The target is the pentacotripeptide-repeat region of a PRORP domain-containing protein from Pentapetalae.

Target sequence: MGKDGRLDTLMKLYMEMQGYSFRPSAPMYVSMIESYVKAGKLDAALRLWDEMKRVDFRPNFGLYTMIVESHAKSGKLDTAMSTFTDMEKAGFLPTSSTYSCLLEMHAASG

Starting minibinder sequence: SEEEEEEEEEARRAASRASRLIRRASSALGSGRPDREVENLLQEAFLALIPLVLESEDDELIRRLARRLRRPLRAFARRRA

Structure prediction before any mutation:
């Protein structure tokens, strides 16, 4: 089964809950996004991220940082830079760690 | 490794929490507790499963807990419908 199968089990349950008109809470979005990021499933994480914003839950500093850094480390610089810009527009000040992550991605891609 | 052991211990704690929350949701449902309370317990049980996806290599445990959660979830949905 592996990690992909465990994620599939989780997503099927999530979809079932949505089908019963359960509305995901902000912590549920954060936890789901974190799970997919840690599993390297960045496309699924980004879809949940977009959904979270669409339903007017505002991501916090930690989640912005996670999306930026995970995408930078995966070579997805367009998404990383776009999210970094949105992070600043949301009023969050990126840390030196976030800048270092973006620099490391450029070095790795070089 | 120490990271793997720490992850397994965290997974055990998450499994215990998920199991307790599933039992509490089932009990609250059977006792006629308010719908909001039952819904919150079901959502918390789901949240408790998330660390297991990341921390546990026990695929069957996750499937079993998901099956256990589905029972009160479906019963609650039918009652509320």
């Amino acid at each position: 089964m592996g990690k992909d199968g465990r994620l599939d089990t989780l997503m099927k349950l999530y979809m079932e809950m949505q089908g019963y008109s359960f509305r995901p809470s902000a912590p549920m979005y954060v936890s789901m996004i974190e799970s997919y990021v840690k599993a390297g499933k960045l496309d699924a994480a980004l879809r949940l991220w977009d959904e979270m914003k669409r339903v007017d839950f505002r991501p916090n500093f930690g989640l912005y940082t996670m999306i930026v850094e995970s995408h930078a480390k995966s070579g997805k610089l367009d998404t990383a830079m776009s999210t970094f810009t949105d992070m600043e527009k949301a009023g969050f000040l990126p840390t030196s760690s976030t800048y270092s992550c973006l620099l490391e991605m450029h070095a790795a891609s070089g | 490794s120490e990271e793997e052991e720490e992850e397994e211990e965290e997974a055990r704690r998450a499994a215990s929490r998920a199991s307790r929350l599933i039992r509490r949701a089932s009990s609250a449902l059977g006792s006629g507790r308010p719908d909001r309370e039952v819904e919150n317990l079901l959502q918390e049980a789901f949240l408790a499963l998330i660390p297991l996806v990341l921390e546990s290599e026990d695929d069957e445990l996750i499937r079993r807990l998901a099956r256990r959660l589905r029972r009160p979830l479906r019963a609650f949905a039918r009652r509320r419908a």

All structures and effects described here come from computation, and none was measured in an experiment.

The first mutant of the binder is F46L/A66I/R74N. In its second helix, F46 lies against target L10, L13, Y14, M17, M28 and M32. In its third, A66 grazes target T9 and L13, while R74 forms a salt bridge with target E16 and rests on Y20. The combination is predicted to weaken binding greatly. L46 no longer reaches target L10 or M32, I66 remains peripheral, and N74 has only a hydrogen bond to target Y20. A less well filled hydrophobic patch and a lost charge pair are both plausible causes.

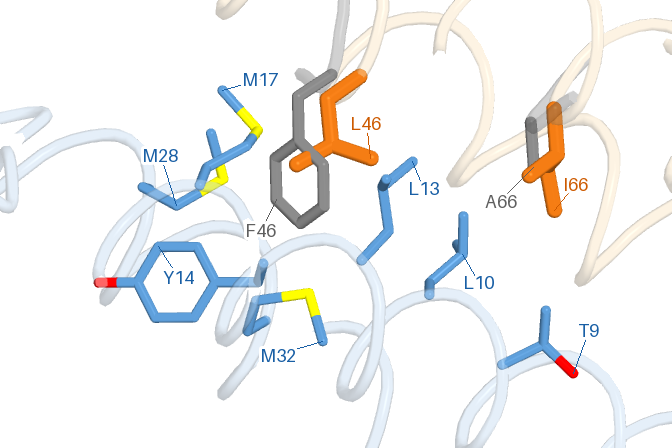
F46L and A66I near target L10, L13, Y14, M17, M28 and M32, with old side chains in gray, new ones in orange and target residues in blue. Dashes in these pictures mark polar contacts in a single prediction; the discussion ignores those that don't recur across predictions.

V53Q/A77R changes a valine that touches target R6, L7 and L10, with a backbone hydrogen bond to R6, and an alanine that sits against target Y20. Predicted affinity is lower. Q53 keeps the valine's contacts and adds a hydrogen bond to target S35, and R77 still meets Y20. The new bond may not repay the cost of putting a polar amide among leucines, although the long arginine could equally be responsible.

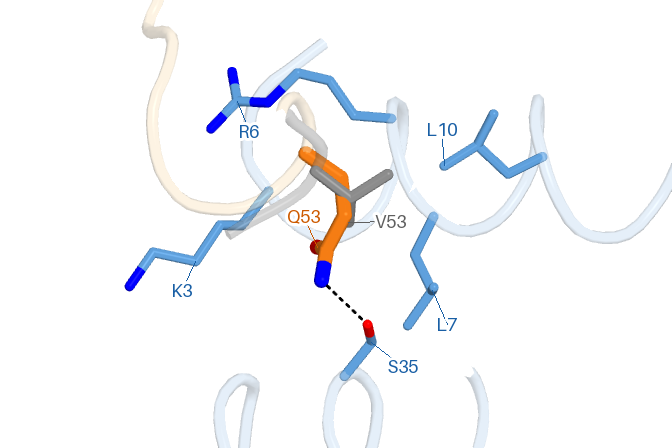
V53Q beside target R6, L7, L10 and S35.

In E39N/F46L/L52F, the replaced residues are E39, which rests on target F22, F46 on its broad hydrophobic patch, and L52, which only brushes target R6. The mutant is strongly disfavored by the calculation. No reliable binding arrangement emerges, so its contacts cannot be read. Both mutants containing F46L fare very poorly, which suggests that the aromatic ring matters, but neither tests it alone.

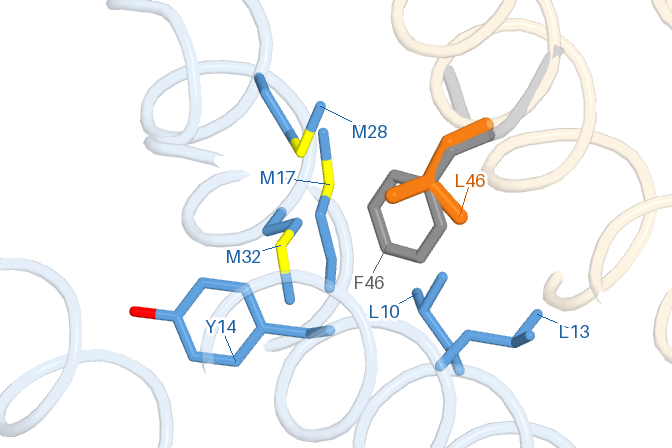
F46L with target L10, L13, Y14, M17, M28 and M32.

I62D/L73W alters the binder's third helix, where I62 leans on target R6 and L73 fits against target M17, Y20 and F22. The pair is predicted to be highly deleterious. Again the model cannot place the binder with confidence. Aspartate might in principle pair with an arginine, but it removes nonpolar surface and is a poor helix former, and tryptophan may be too large for the leucine's space.

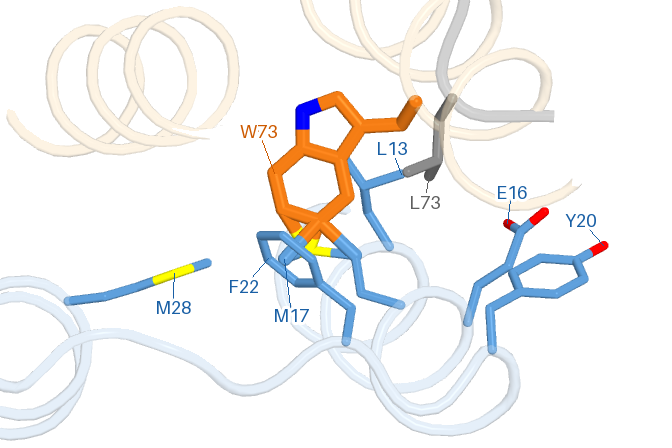
L73W among target L13, E16, M17, Y20, F22 and M28.

A77V is a single substitution of the alanine facing target Y20. It is predicted to destabilize the complex. Valine touches the same tyrosine and gains no other partner, so the contacts alone do not explain the loss. A small side chain probably lets the helix lie close to the ring, which would also fit the earlier mutant containing A77R.

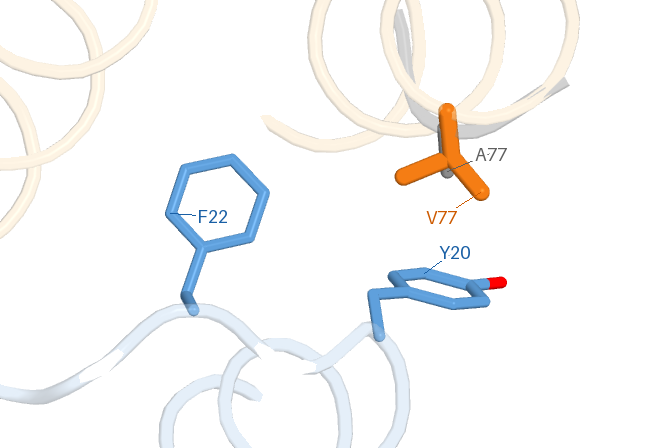
A77V next to target Y20 and F22.

E39M/L54R/R74E replaces the glutamate on target F22, a leucine lying against target S35 and K38, and the arginine that engages target E16 and Y20. The net effect is predicted to be neutral, and the starting sequence remains the best design so far. M39 and E74 keep the contacts with F22 and Y20, respectively, but the salt bridge is gone and R54 brings a positive charge near target K38. Either these costs are small or methionine's nonpolar contact with F22 offsets them.

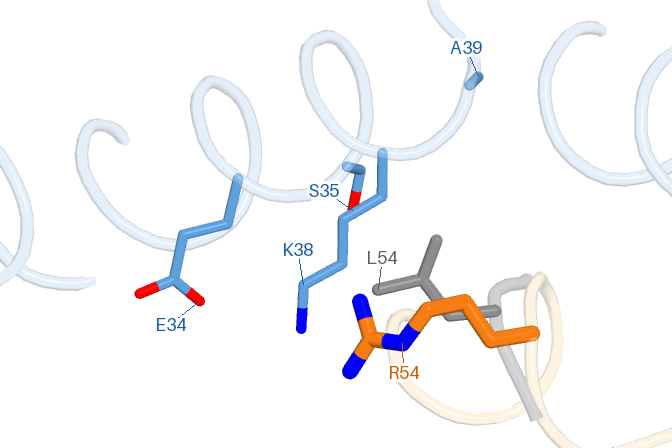
L54R near target E34, S35, K38 and A39.

Q43V/R70N acts on two polar residues. Binder Q43 hydrogen-bonds to the backbone of target R23 and touches M28, while binder R70 lies along target E16 and forms a salt bridge with it. Binding is predicted to weaken. V43 retains only the M28 contact, and N70 makes just a hydrogen bond to E16. Both positions may need longer side chains with polar tips, though their contributions cannot be separated.

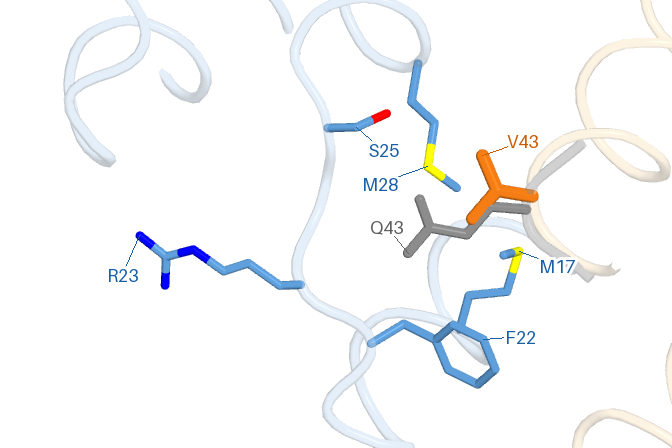
Q43V with target F22, R23, S25 and M28.

L54M/I62V makes conservative changes to the leucine on target S35 and K38 and the isoleucine on target R6. This mutant is favored by the calculation and becomes the best design so far, so both substitutions are carried forward. M54 stays on S35 without the close contact to K38, and V62 stays on R6. The contacts offer no clear explanation, but a flexible methionine or a smaller valine may let this end of the binder settle more comfortably.

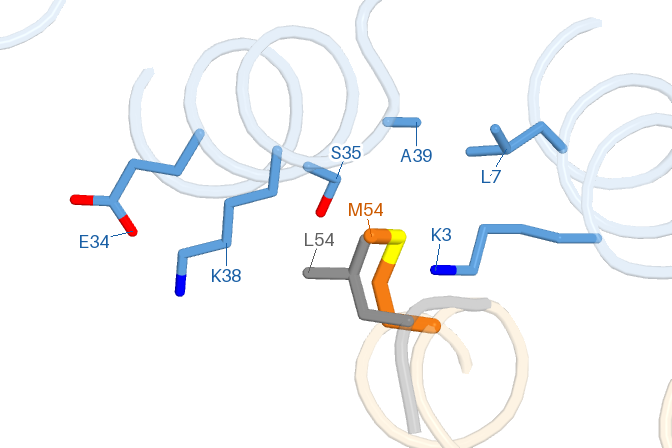
L54M near target K3, L7, S35 and K38.

On this background, D59E/F76L/A77I changes three residues of the third helix. D59 forms a salt bridge with target R6, hydrogen-bonds to the backbone of G2 and touches M1. F76 rests on target F22, and A77 on target Y20. Predicted affinity is much lower. E59 still touches R6 but loses the salt bridge and its hold on M1 and G2, suggesting that keeping the charge is not enough when the side chain lengthens. L76 moves from F22 to Y20, where the enlarged I77 also sits, so crowding may contribute.

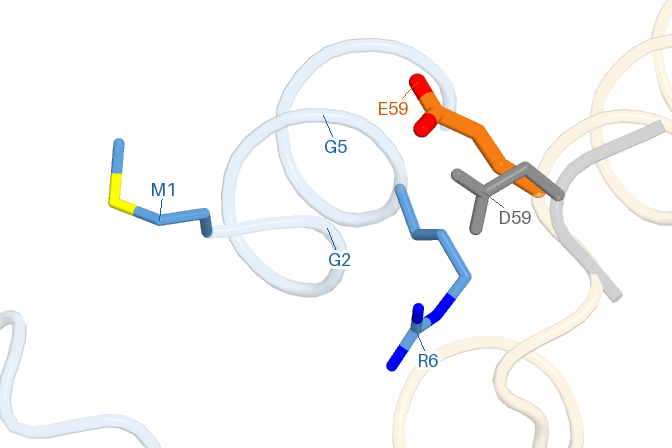
D59E beside target M1, G2, G5 and R6.

S56P/A77V pairs a change in the binder's loop, where the backbone of S56 hydrogen-bonds to target R6, with a change to the alanine on target Y20. It is predicted to destabilize the complex severely. P56 has no lasting contact with the target, although the backbone of binder L52 now bonds to R6, and V77 remains on Y20. A77V alone was less damaging in the starting design, so the rigid proline probably adds a penalty by reshaping the loop.

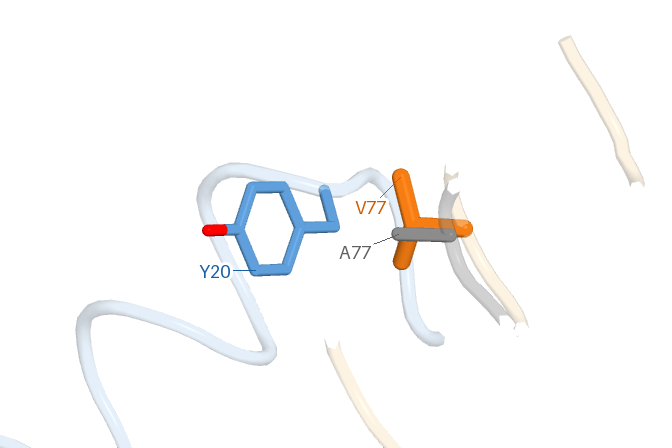
A77V against target Y20.

F76W enlarges the aromatic side chain that meets target F22. The substitution is predicted to be beneficial and is kept in the best design so far. W76 has the same partner, and its broader ring probably covers the phenylalanine better. Contacts also shift elsewhere: binder R70 reaches target L13, binder Q43 trades its bonds to the backbone of target R23 and S25 for a different hydrogen bond to S25, and binder I50 loses target M32.

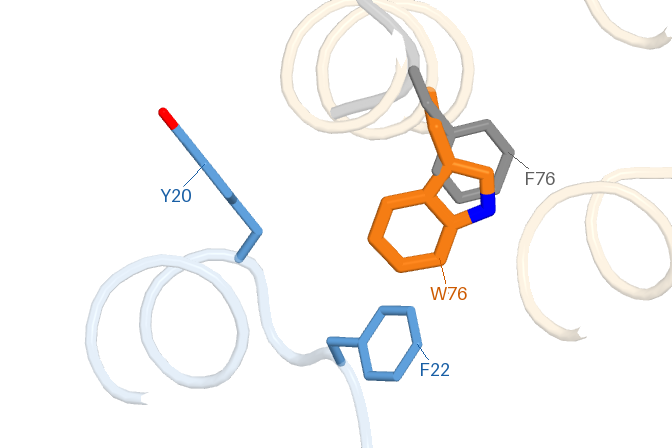
F76W with target Y20 and F22.

L52Q puts a polar side chain in place of a leucine that scarcely reaches target R6. Predicted affinity is essentially unchanged, and the substitution is not retained. Q52 is just as marginal to the interface, which probably explains why the change in polarity matters so little.

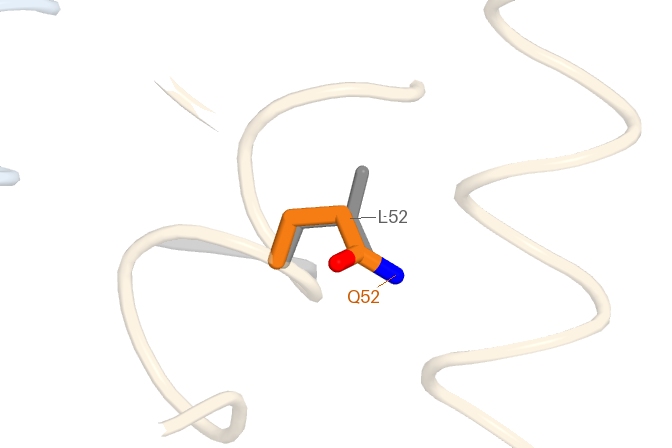
L52Q, with no target residue close enough to be drawn.

I50V removes one methyl group from a residue that contacts target L10 and S31. The calculation disfavors it. V50 keeps S31 but falls short of L10. The extra reach of isoleucine appears to be needed to fill the space next to that hydrophobic residue.

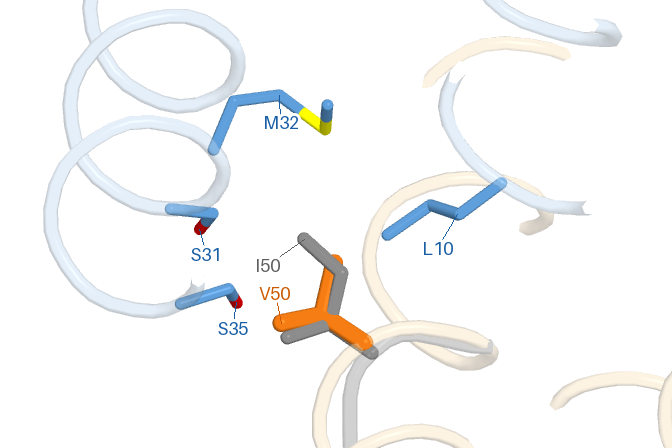
I50V among target L10, S31, M32 and S35.

Q43E/L49F/L69I involves the glutamine that hydrogen-bonds to target S25 and touches M28, a leucine (L49) that barely reaches target L10 and L13, and another (L69) that rests on target L13. The mutant is predicted to strengthen binding, and all three substitutions enter the best design so far. F49 now makes full contact with L10 and L13, and binder I50 regains target M32, while E43 and I69 keep their predecessors' partners. Better coverage of the target's leucines is the most visible explanation, but no mutant isolates L49F.

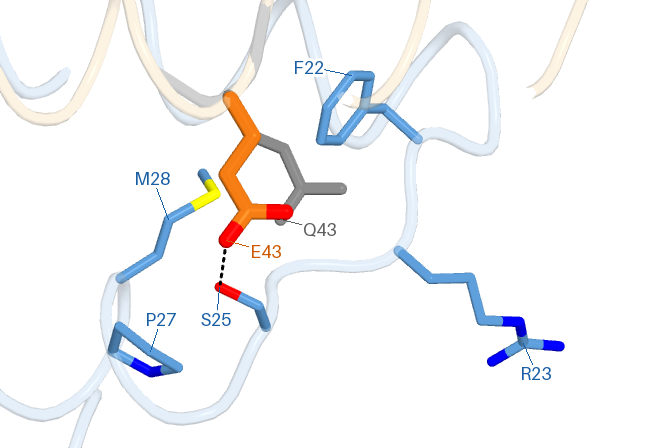
Q43E near target F22, R23, S25, P27 and M28.

L42A/M54V/D59E replaces the leucine on target F22, the methionine on target S35 and the aspartate that holds target M1, G2 and R6. A large loss of affinity is predicted. A42 and V54 keep their partners with smaller side chains, while E59 again loses the salt bridge and the contacts with M1 and G2. Along the binder's third helix, R70 leaves target L13, R74 loses its salt bridge to target E16 and W76 leaves target F22. The repeated pattern casts suspicion on D59E, although thinner packing at 42 and 54 may also loosen the fit.

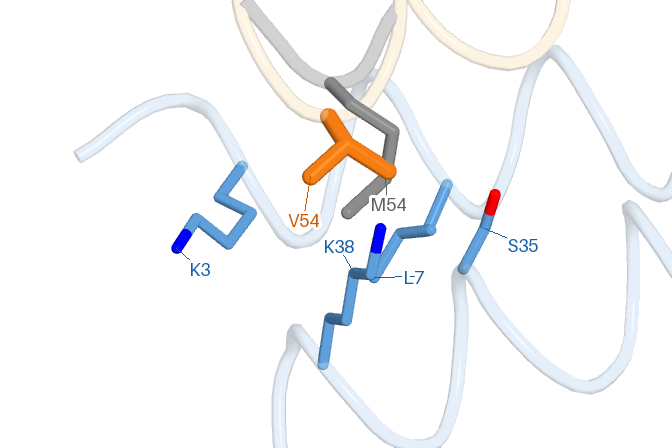
M54V near target K3, L7, S35 and K38.

L47Y introduces an aromatic ring where leucine touches target P27 and M28. It is predicted to be deleterious. Y47 contacts the same residues, so the reason is not apparent from its partners. The larger, stiffer side chain may simply fit this surface less well.

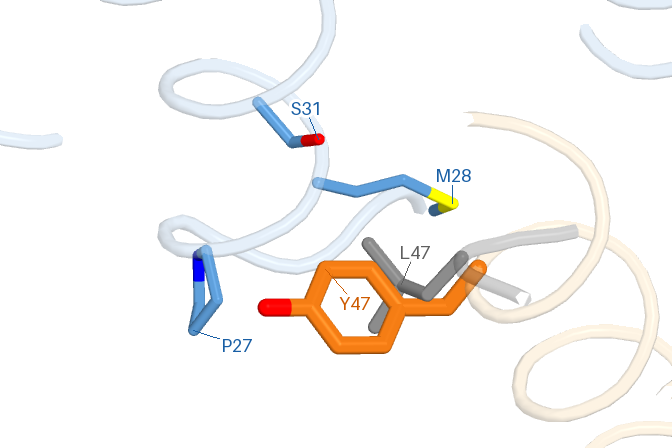
L47Y beside target P27, M28 and S31.

A77R, now on its own, lengthens the side chain facing target Y20. Binding is predicted to be weaker. R77 touches the tyrosine without gaining a salt bridge or hydrogen bond, and binder L47 loses target P27. Since both valine and arginine are disfavored as single substitutions, limited room is a likelier cause than charge.

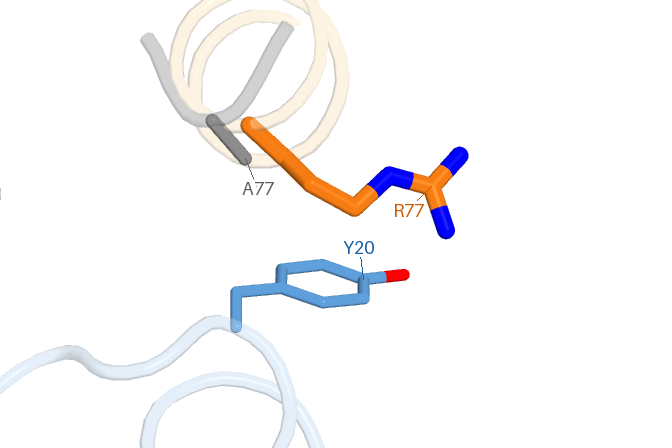
A77R against target Y20.

E43Q/L47I/A77I restores glutamine where E43 contacts target S25 and M28, and also changes the leucine on target P27 and M28 and the alanine on target Y20. The calculation disfavors this mutant by a wide margin. Q43 adds a contact with target F22 and hydrogen bonds to the backbone of R23 and S25, and both isoleucines keep the old partners. However, binder R70 loses target L13 and binder R74 loses target Y20. Bulk at 77 may push the third helix away, outweighing the added hydrogen bonds, though the other substitutions could share the blame.

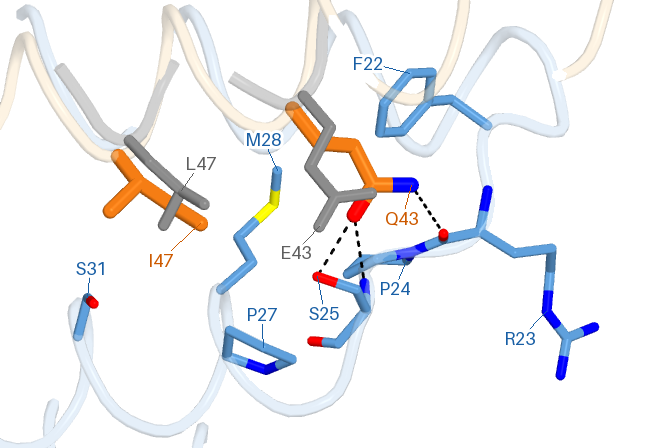
E43Q and L47I near target F22, R23, S25, P27, M28 and S31.

The best design overall carries Q43E/L49F/L54M/I62V/L69I/F76W. Its interface is modelled with confidence, and its predicted affinity is much higher than that of the starting design.

Final sequence: SEEEEEEEEEARRAASRASRLIRRASSALGSGRPDREVENLLEEAFLAFIPLVMESEDDELVRRLARRIRRPLRAWARRRA

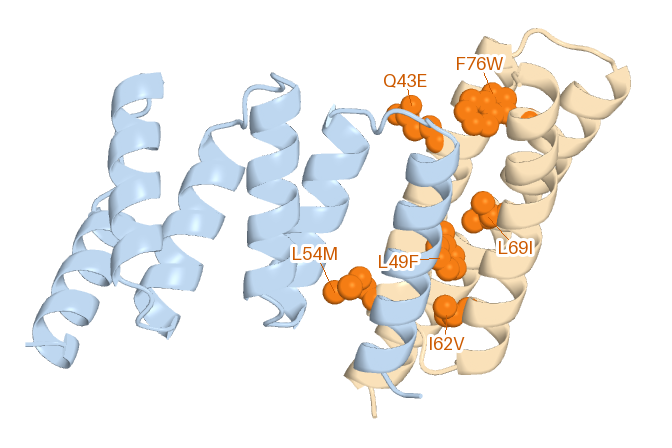
The whole final complex, with the target in pale blue, the binder in pale orange and side chains that differ from the start as orange spheres.

For this target, the predictions favor a binder that thoroughly covers the hydrophobic surface formed by target L10, L13, Y14, M17, M28 and M32. The preferred design does so with aromatic rings at 46 and 49, an isoleucine at 50 long enough to reach target L10, and aliphatic side chains at 47, 53, 69 and 73. Around target Y20 and F22, the predictions favor a large aromatic residue at 76 and a small alanine at 77. Methionine at 54 and valine at 62 are favored as a pair.

Polar contacts border this core. The favored design has a short aspartate at 59 and a serine in the loop at 56 to hold target R6, glutamate at 43 to bond with target S25, and arginine at 70 to pair with target E16, while the charge pair at 74 appears more dispensable. Position 52 tolerates glutamine. The clearest things to avoid, each disfavored on its own, are larger residues at 77, valine at 50 and tyrosine at 47. Leucine at 46, proline at 56, glutamate at 59, and aspartate at 62 with tryptophan at 73 appear only in strongly disfavored combinations, so their individual costs are less certain.